# Editing a nanobody against a DUF1993 domain-containing protein

The target was a DUF1993 domain-containing protein from Gammaproteobacteria.

Target sequence: MIELQPLLLRYLQQLIQLLEKIPEECFQASLAPDMFSLAEQARIASNYSLRLYCPLIRQPVPQFDQQELSKSALLQEVSQRRDYLRRQPAVTELSDARRINERAGFADLELSEPHFIQHYGLPNFFFHLSMVYAIARQHGVALSKADFDGYHDYPGGFSFIQPGSDE

Starting nanobody (VHH): DVQLQASGGGSVQAGGSLRLSCVASQNVSIFSFLGWYRQVPGSQRERVALIIDGKKTYAGSVEGRFTISRDNAKNSIYLQMNNLKPEDSAVYYCRAWRRDDYWGQGTQVTVSS

Modelled complex:
Amino acid sequence: MIELQPLLLRYLQQLIQLLEKIPEECFQASLAPDMFSLAEQARIASNYSLRLYCPLIRQPVPQFDQQELSKSALLQEVSQRRDYLRRQPAVTELSDARRINERAGFADLELSEPHFIQHYGLPNFFFHLSMVYAIARQHGVALSKADFDGYHDYPGGFSFIQPGSDE
Amino acid sequence: DVQLQASGGGSVQAGGSLRLSCVASQNVSIFSFLGWYRQVPGSQRERVALIIDGKKTYAGSVEGRFTISRDNAKNSIYLQMNNLKPEDSAVYYCRAWRRDDYWGQGTQVTVSS
């Protein structure tokens, strides 16, 4: 049994909480000049959640992109995707026989449902989520793995690499 | 702790120029972003200019007229304001951010028609 919907909803909620902690000014930052900004990474990540799920329930992917990539606009569109996803029927199995068509950059893919989800969709979802986290951390936003996954817990001010911080 | 000292404000006629300066008590290269903001009484502060990742961005109302810069050797950031308009009248604040938020005390700019 697959729990895809709860997984996607959890990480959309974590994305909202990450974005709330990030200063507006950092939303236009990127890891490299030719890479997507933090704001674009967040939009792409949240859109992947529906690009993963909608084909499985045979629905078109709804459009929630706002005109702007401001903090308030992104919080609104990610929340709209989460709320839409929450209302959808559960997917409990993936079909080896059904094929999903997907455009990946300039490549046209045809993948079984398990392959589409496990080898393409979820890896891309987490890739873009990780970019939001990484860009924010590079700019000194006070985040930890707990903010990313909601499972980890650390004492305030903890550092793995600072000598004597536990002393 | 970091302290920011803003200066260079004053009164000027429309079409004039001013250069604002902000001196930090520490090296400005340690901050994630640096900026200039302005506030008219009764309004929220608005972003005027920002440096992040070496990239400079501006509010639409000042683009082409204002230039933000920094001098790491002098621990300073600057705002060159050209072709000033009465609507540019405000208190201007410098800001530095890395984990903590630091603001200058403000410097008044008044543009008369």
């Amino acid at each position: 049994m697959i729990e895809l919907q709860p997984l996607l909803l959890r990480y959309l909620q974590q994305l909202i909480q990450l974005l709330e902690k990030i200063p507006e000014e950092c939303f236009q930052a990127s890891l490299a000049p030719d890479m997507f900004s933090l704001a674009e990474q967040a939009r792409i990540a949240s859109n992947y959640s529906l690009r993963l799920y909608c084909p499985l329930i045979r629905q078109p992917v709804p459009q929630f992109d706002q005109q702007e990539l401001s903090k308030s606009a992104l919080l609104q569109e990610v929340s709209q995707r989460r709320d839409y996803l929450r209302r959808q029927p559960a997917v409990t199995e993936l079909s080896d026989a059904r094929r999903i068509n997907e455009r990946a950059g300039f490549a046209d893919l045809e993948l079984s449902e398990p392959h589409f989800i496990q080898h393409y969709g979820l890896p891309n979802f987490f890739f873009h989520l990780s970019m939001v986290y990484a860009i924010a951390r590079q700019h000194g936003v006070a985040l930890s793995k707990a903010d990313f996954d909601g499972y980890h817990d650390y004492p305030g001010g903890f550092s793995f690499i600072q000598p004597g911080s536990d002393e | 702790d970091v302290q920011l000292q803003a200066s260079g404000g004053g009164s000027v006629q429309a079409g004039g120029s001013l250069r604002l300066s902000c001196v930090a008590s520490q090296n400005v290269s340690i901050f994630s972003f640096l900026g200039w903001y302005r506030q008219v009484p009764g309004s929220q502060r608005e972003r005027v200019a920002l440096i992040i990742d070496g990239k400079k961005t501006y509010a639409g109302s000042v683009e082409g007229r204002f230039t933000i810069s920094r001098d790491n050797a002098k621990n300073s950031i600057y705002l060159q304001m050209n072709n000033l308009k009465p609507e540019d009248s405000a208190v201007y604040y410098c800001r530095a951010w890395r984990r903590d938020d630091y603001w200058g005390q403000g410097t008044q700019v008044t543009v008369s028609s």

All structures and binding outcomes here were computed, and none was measured. Residues are numbered sequentially along each chain, without an antibody numbering scheme.

The site joined two stretches of the target, Pro23 to Ser30 and Gln138 to Val141. Glu25, Cys26, Gln138 and His139 lay in helices, and Pro23, Gln28, Ala29, Ser30, Gly140 and Val141 in loops. The binder approached with all three CDR loops and framework Tyr37, which hydrogen-bonded to the target's Glu25. Each mutant was made from the best design so far, the incumbent, and compared with it.

## Arg99 to Gly

The binder's Arg99, in CDR3, only grazed the target's Gly140 and Ala142. Under the edit to Gly, predicted affinity went up, and this mutant became the incumbent.

Gly99 lightly touched the target's His139 and Gly140, while binder Phe33 lost contact with Pro23. These contacts do not explain the gain, though shedding a long, charged side chain with no partner may have let the loop settle.

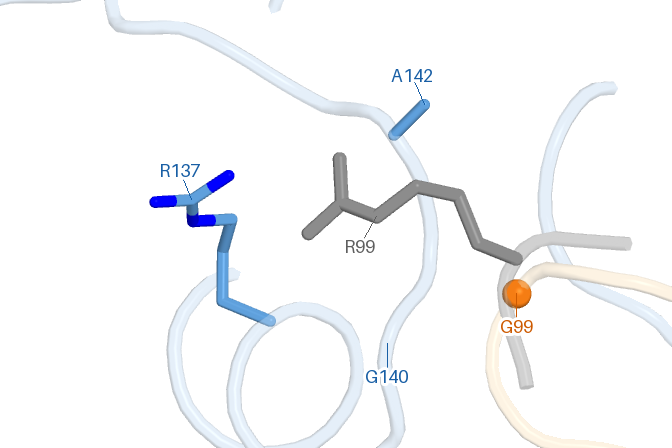
Arg99 to Gly, with the old side chain gray, the new residue orange, and target Arg137, Gly140 and Ala142 blue. Throughout, dashed lines are the polar contacts of just the one model drawn; only those that persist from model to model count as bonds in the text.

## Ile52 to Thr and Asp53 to Glu

In CDR2, Ile52 rested against the target's Cys26, Gln28, Ala29 and His139. Asp53 touched Ala29 and hydrogen-bonded to His139 and the Ser30 backbone. The predicted binding outlook for Thr52 with Glu53 was strongly negative.

No reliable complex emerged. Thr offers less nonpolar surface and Glu carries its carboxylate farther out, so either could have disturbed the fit.

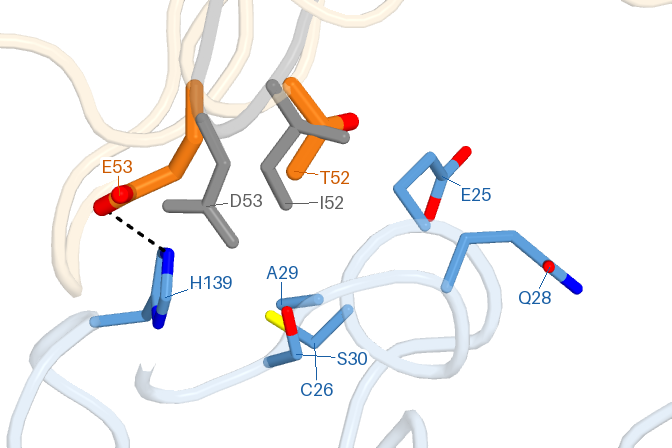
Ile52 to Thr and Asp53 to Glu, near target Cys26, Gln28, Ala29, Ser30 and His139.

## Ser32 to Asn and Ile52 to Trp

Ser32, in CDR1, hydrogen-bonded to the backbone and side chain of the target's His139, which Ile52 also touched. Here Asn32 and Trp52 were examined together. Predicted binding was greatly diminished.

The binder's placement became uncertain. Both edits added bulk around His139, making crowding a plausible cause.

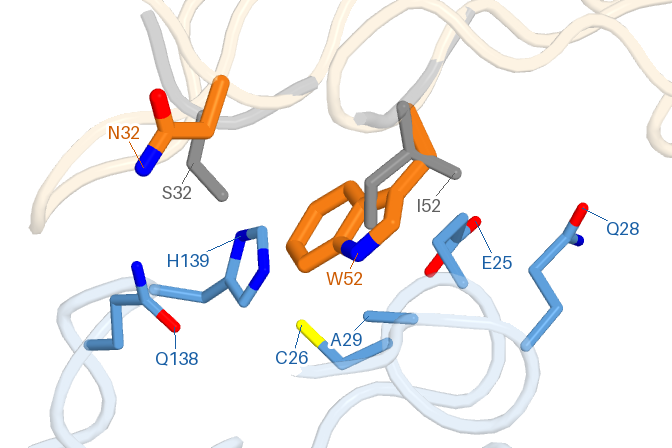
Ser32 to Asn and Ile52 to Trp, laid onto the earlier pose beside target Cys26, Gln28, Ala29 and His139.

## Thr57 to Val and Arg95 to Ser

Thr57, in CDR2, touched and hydrogen-bonded to the target's Gln28. Arg95, in CDR3, formed a salt bridge with Glu25. Under the edits to Val and Ser, predicted affinity fell sharply.

No dependable pose remained. Ser is too short and lacks the charge to replace Arg opposite Glu25, a likely cost, although the edits were not separated.

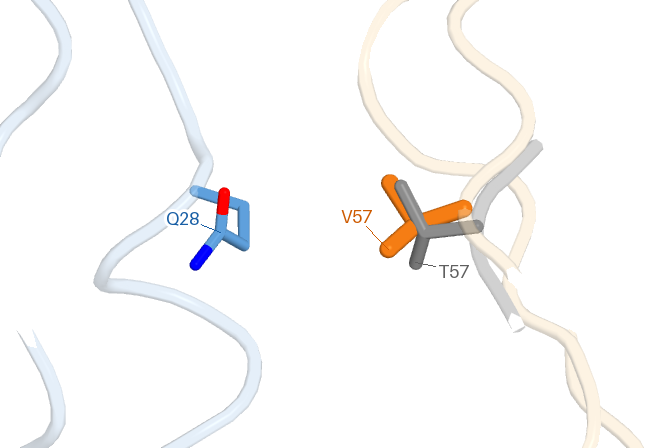
Thr57 to Val, beside target Gln28.

## Leu50 to Asn

Leu50, in CDR2, lay against the target's Glu25. The computed outlook for Asn50 was much poorer binding.

This edit alone left the complex unresolved. Glutamate has a nonpolar stem beneath its charged tip, and a hydrocarbon side chain probably covered it better than a polar amide could.

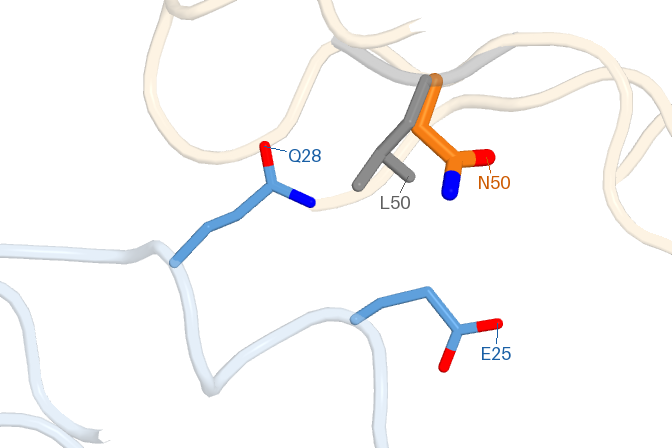
Leu50 to Asn, laid onto the earlier pose beside target Glu25 and Gln28.

## Arg95 to Ser and Arg98 to Gly

In CDR3, Arg95 paired with the target's Glu25, while Arg98 brushed Gln138 and His139. With Ser95 and Gly98, modelled binding was severely weakened.

No bound arrangement was convincing. Both mutants carrying Ser95 had now fared badly, suggesting that the salt bridge mattered, but Gly98 might also have loosened the loop.

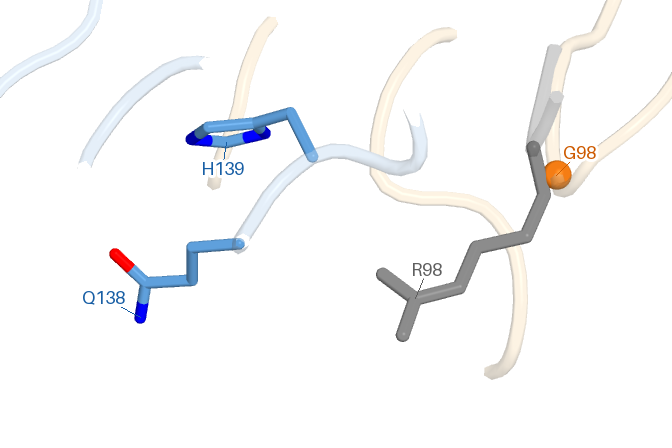
Arg98 to Gly, laid onto the earlier pose beside target Gln138 and His139.

## Trp97 to Phe

Trp97, in CDR3, leaned on the target's Pro23 and hydrogen-bonded to the His139 backbone. Under the edit to Phe, predicted affinity went down.

Phe97 kept the Pro23 contact but lost the hydrogen bond. Its smaller ring, which lacks the indole NH, probably spanned the two stretches of the site less well.

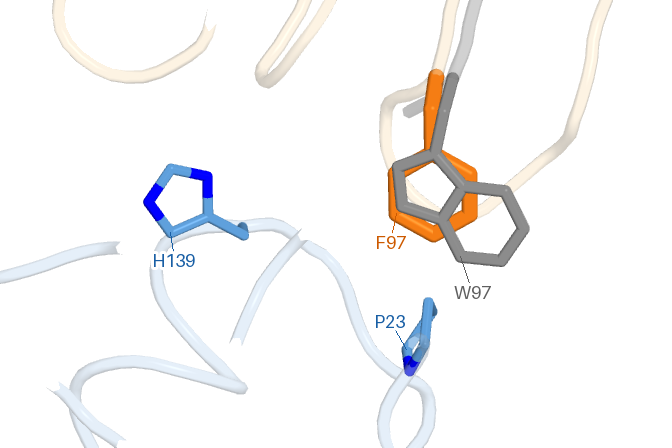
Trp97 to Phe, with target Pro23 and His139.

## Phe33 to Tyr

Phe33, in CDR1, sat against the target's Glu25 and Cys26. The predicted binding outlook for Tyr33 was markedly unfavorable.

The mutant could not be placed reliably. Tyr adds only a hydroxyl, so the ring's tip may have had no spare room or no partner for a polar group.

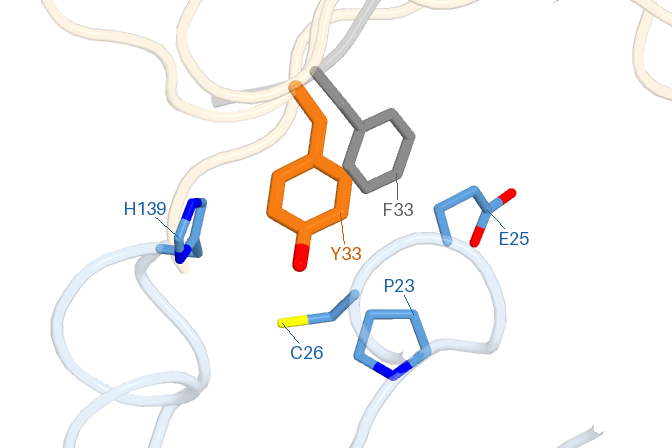
Phe33 to Tyr, with target Pro23, Glu25, Cys26 and His139.

## Ile52 to Leu and Gly99 to Leu

Ile52 contacted the target's Cys26, Gln28, Ala29 and His139, and Gly99 skimmed His139 and Gly140. Here Leu was examined at both positions. Predicted binding was greatly reduced.

Leu52 reached only Gln28 and Ala29. Leu99 touched Gly140 and made a backbone-to-backbone hydrogen bond with it, and binder Arg47 gained a salt bridge to Glu25. However, the hydrogen bonds from binder Ser32 to the His139 side chain and from Thr57 to Gln28 disappeared, as did Asp53's contact with Ala29. Renewed bulk at position 99 may have shifted the binder, though this pair could not establish that.

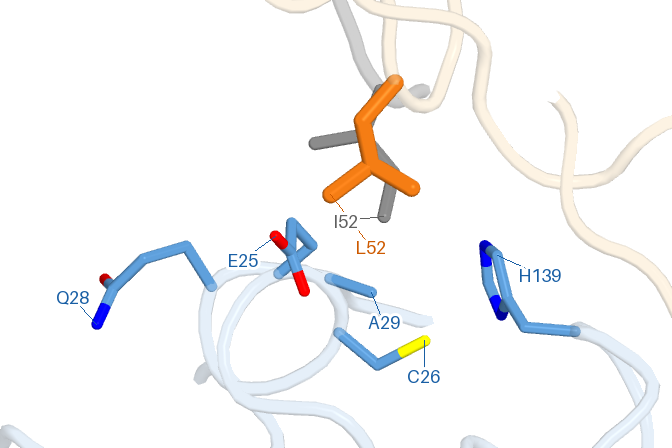
Ile52 to Leu, with target Cys26, Gln28, Ala29 and His139.

## Leu50 to Val and Arg98 to Phe

Leu50 covered part of the target's Glu25, and Arg98 lay at the edge of Gln138 and His139. Under the edits to Val and Phe, predicted affinity dropped steeply.

The pose was uncertain. Val may have been too short to reach Glu25, or Phe may have suited the polar rim poorly.

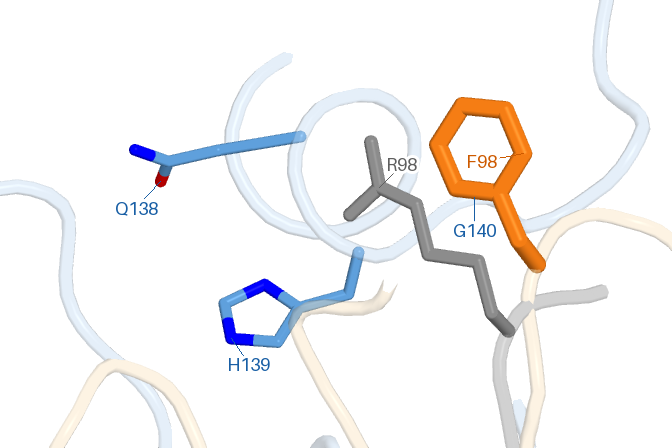
Arg98 to Phe, with target Gln138, His139 and Gly140.

## Lys55 to Arg and Lys56 to Ala

In CDR2, Lys55 hydrogen-bonded to the backbone of the target's Gln28, while Lys56 had no lasting target contact. The predicted binding outlook for Arg55 with Ala56 was positive, and this mutant became the incumbent.

Arg55 kept the hydrogen bond, Ala56 stayed clear of the target, and binder Ser32 lost its bond to the His139 side chain. The contacts do not account for the gain, and neither edit can be credited alone.

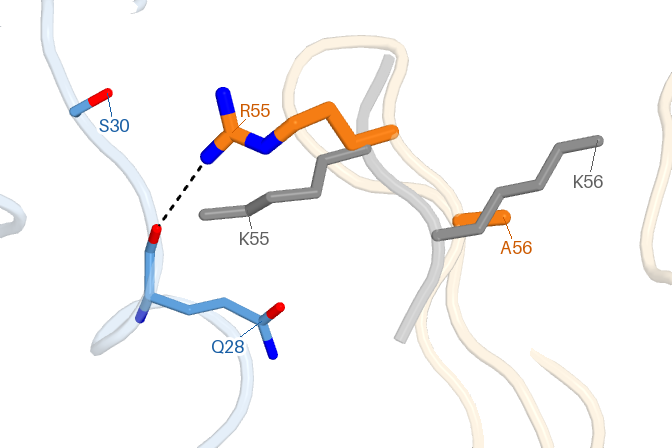
Lys55 to Arg and Lys56 to Ala, with target Gln28 and Ser30.

## Leu50 to Lys and Trp97 to Gln

Leu50 adjoined the target's Glu25, and Trp97 now lay across Pro23, Gly140 and Val141. Here Lys50 and Gln97 were examined together. Computed binding was much diminished.

No credible complex formed. Lys might have paired with Glu25, but both edits put polar groups in place of nonpolar packing, which probably cost more.

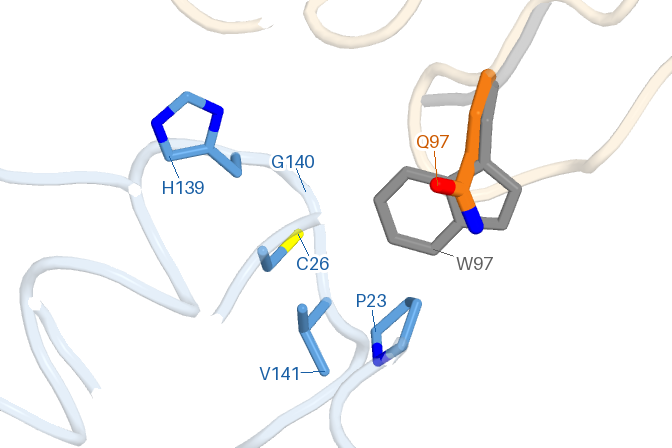
Leu50 to Lys and Trp97 to Gln had this view of Gln97, laid onto the earlier pose beside target Pro23, Gly140 and Val141.

## Leu50 to Ile

Leu50 still rested on the target's Glu25. Under the edit to Ile, predicted affinity held roughly steady, and the incumbent stayed.

Ile50 kept that contact, while binder Arg47 came against Glu25 and Thr57 against Gln28. An equally large hydrocarbon apparently served about as well, despite its different branching.

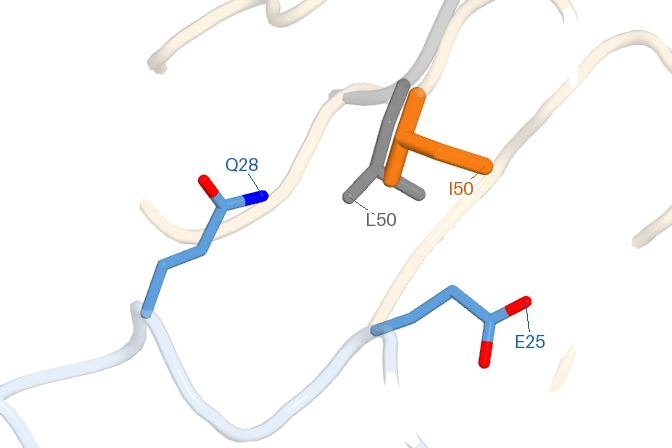
Leu50 to Ile, with target Glu25 and Gln28.

## Asp53 to Tyr

Asp53 touched the target's Ala29 and linked the Ser30 backbone to His139 through hydrogen bonds. The modelled binding outlook for Tyr53 was strongly negative.

No trustworthy pose was found. A large, neutral ring probably could not reproduce the bridge made by a compact carboxylate.

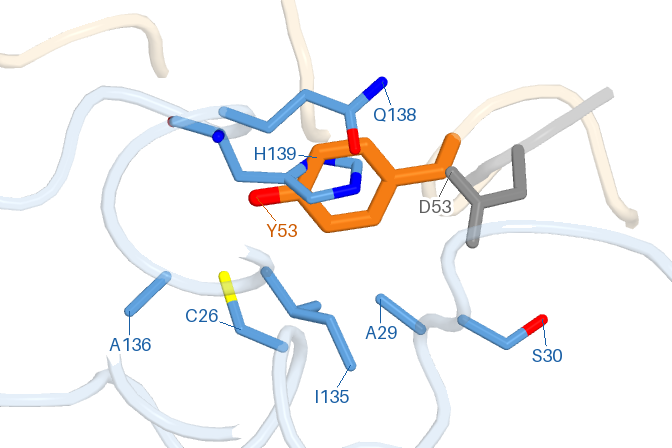
Asp53 to Tyr, laid onto the earlier pose near target Ala29, Ser30 and His139.

## Ile52 to Leu and Thr57 to Leu

Ile52 met the target's Cys26, Gln28, Ala29 and His139, and Thr57 hydrogen-bonded to Gln28. Here the two CDR2 leucines were examined. Predicted binding was enhanced, and this mutant became the incumbent.

Leu52 again touched only Gln28 and Ala29, while Leu57 traded the hydrogen bond for packing against Gln28. Together they may have enclosed that side chain better. Since Leu52 was tolerated here, Leu99 became the likelier cause of the earlier decline, and Thr57's hydrogen bond appeared dispensable.

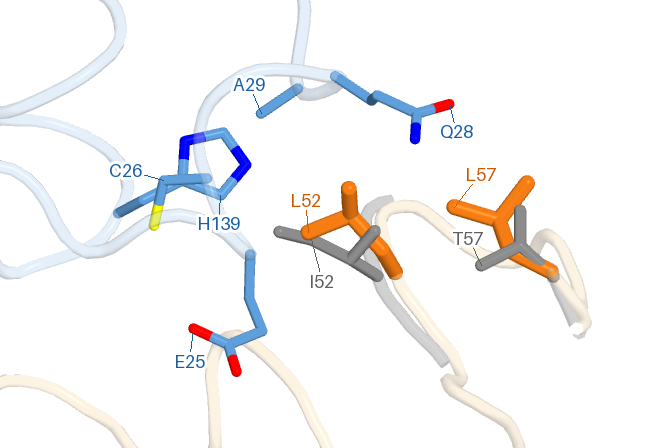
Ile52 to Leu and Thr57 to Leu, with target Cys26, Gln28, Ala29 and His139.

## Leu50 to Ile and Asp53 to Thr

Leu50 lay against the target's Glu25, and Asp53 still bridged Ser30 and His139 beside Ala29. Under the edits to Ile and Thr, predicted affinity fell sharply.

The binder lost its well-defined placement. Ile50 alone had been roughly neutral in the previous incumbent, so removing the Asp53 carboxylate was the likelier cause.

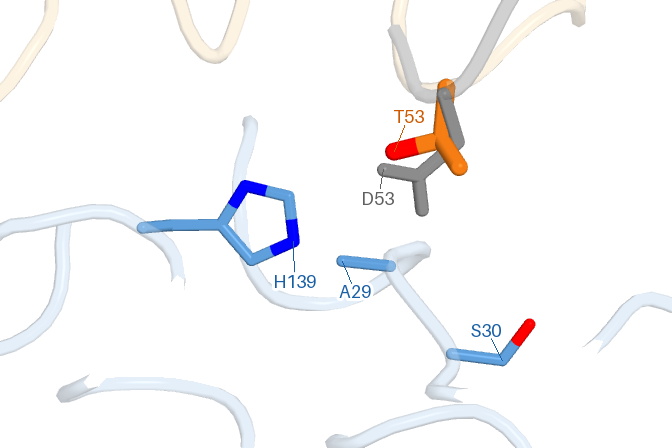
Asp53 to Thr, with target Ala29, Ser30 and His139.

## The final design

The best design carried Ile52 to Leu, Lys55 to Arg, Lys56 to Ala, Thr57 to Leu and Arg99 to Gly. It was predicted to bind far better than the start, with moderate confidence in its interface.

Final sequence: DVQLQASGGGSVQAGGSLRLSCVASQNVSIFSFLGWYRQVPGSQRERVALILDGRALYAGSVEGRFTISRDNAKNSIYLQMNNLKPEDSAVYYCRAWRGDDYWGQGTQVTVSS

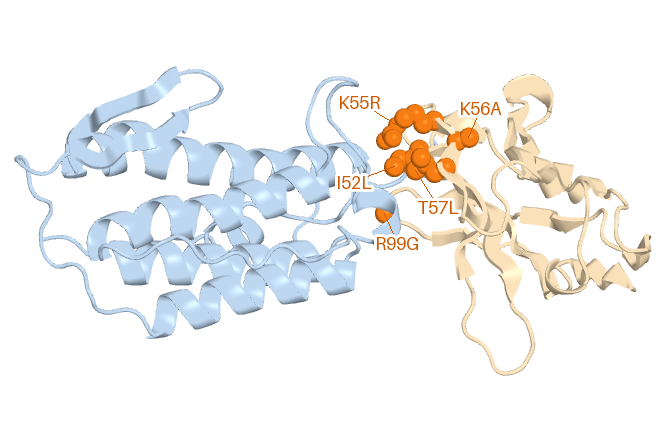
The final complex, with the target pale blue, the binder pale orange and the changed side chains as orange spheres.

## What this target wants from a binder

Around the target's Glu25, the predictions favored Arg95 for the salt bridge, Phe33 against Glu25 and Cys26, and Leu or Ile at binder position 50. Tyr37 also hydrogen-bonded there but was never varied.

At the target's His139, they favored Asp53, which also held the Ser30 backbone. Ser32 bonded to the His139 backbone and Arg98 to the Gln138 backbone, though neither was edited alone. Trp97 supplied a broad ring across Pro23, Cys26, Gly140 and Val141, and Gly suited position 99.

Around the target's Gln28, the favored combination was Leu52 and Leu57 for packing, with Arg55 bonding to the backbone and Ala56 alongside. These edits arrived in pairs, so their separate contributions remain unknown.

The predictions argued against Tyr33, Asn50 and Tyr53, each very costly alone, and against Phe97. On evidence from paired edits, they also discouraged other replacements for Asp53, removing Arg95, a polar or very large residue at position 52, and bulk at position 99.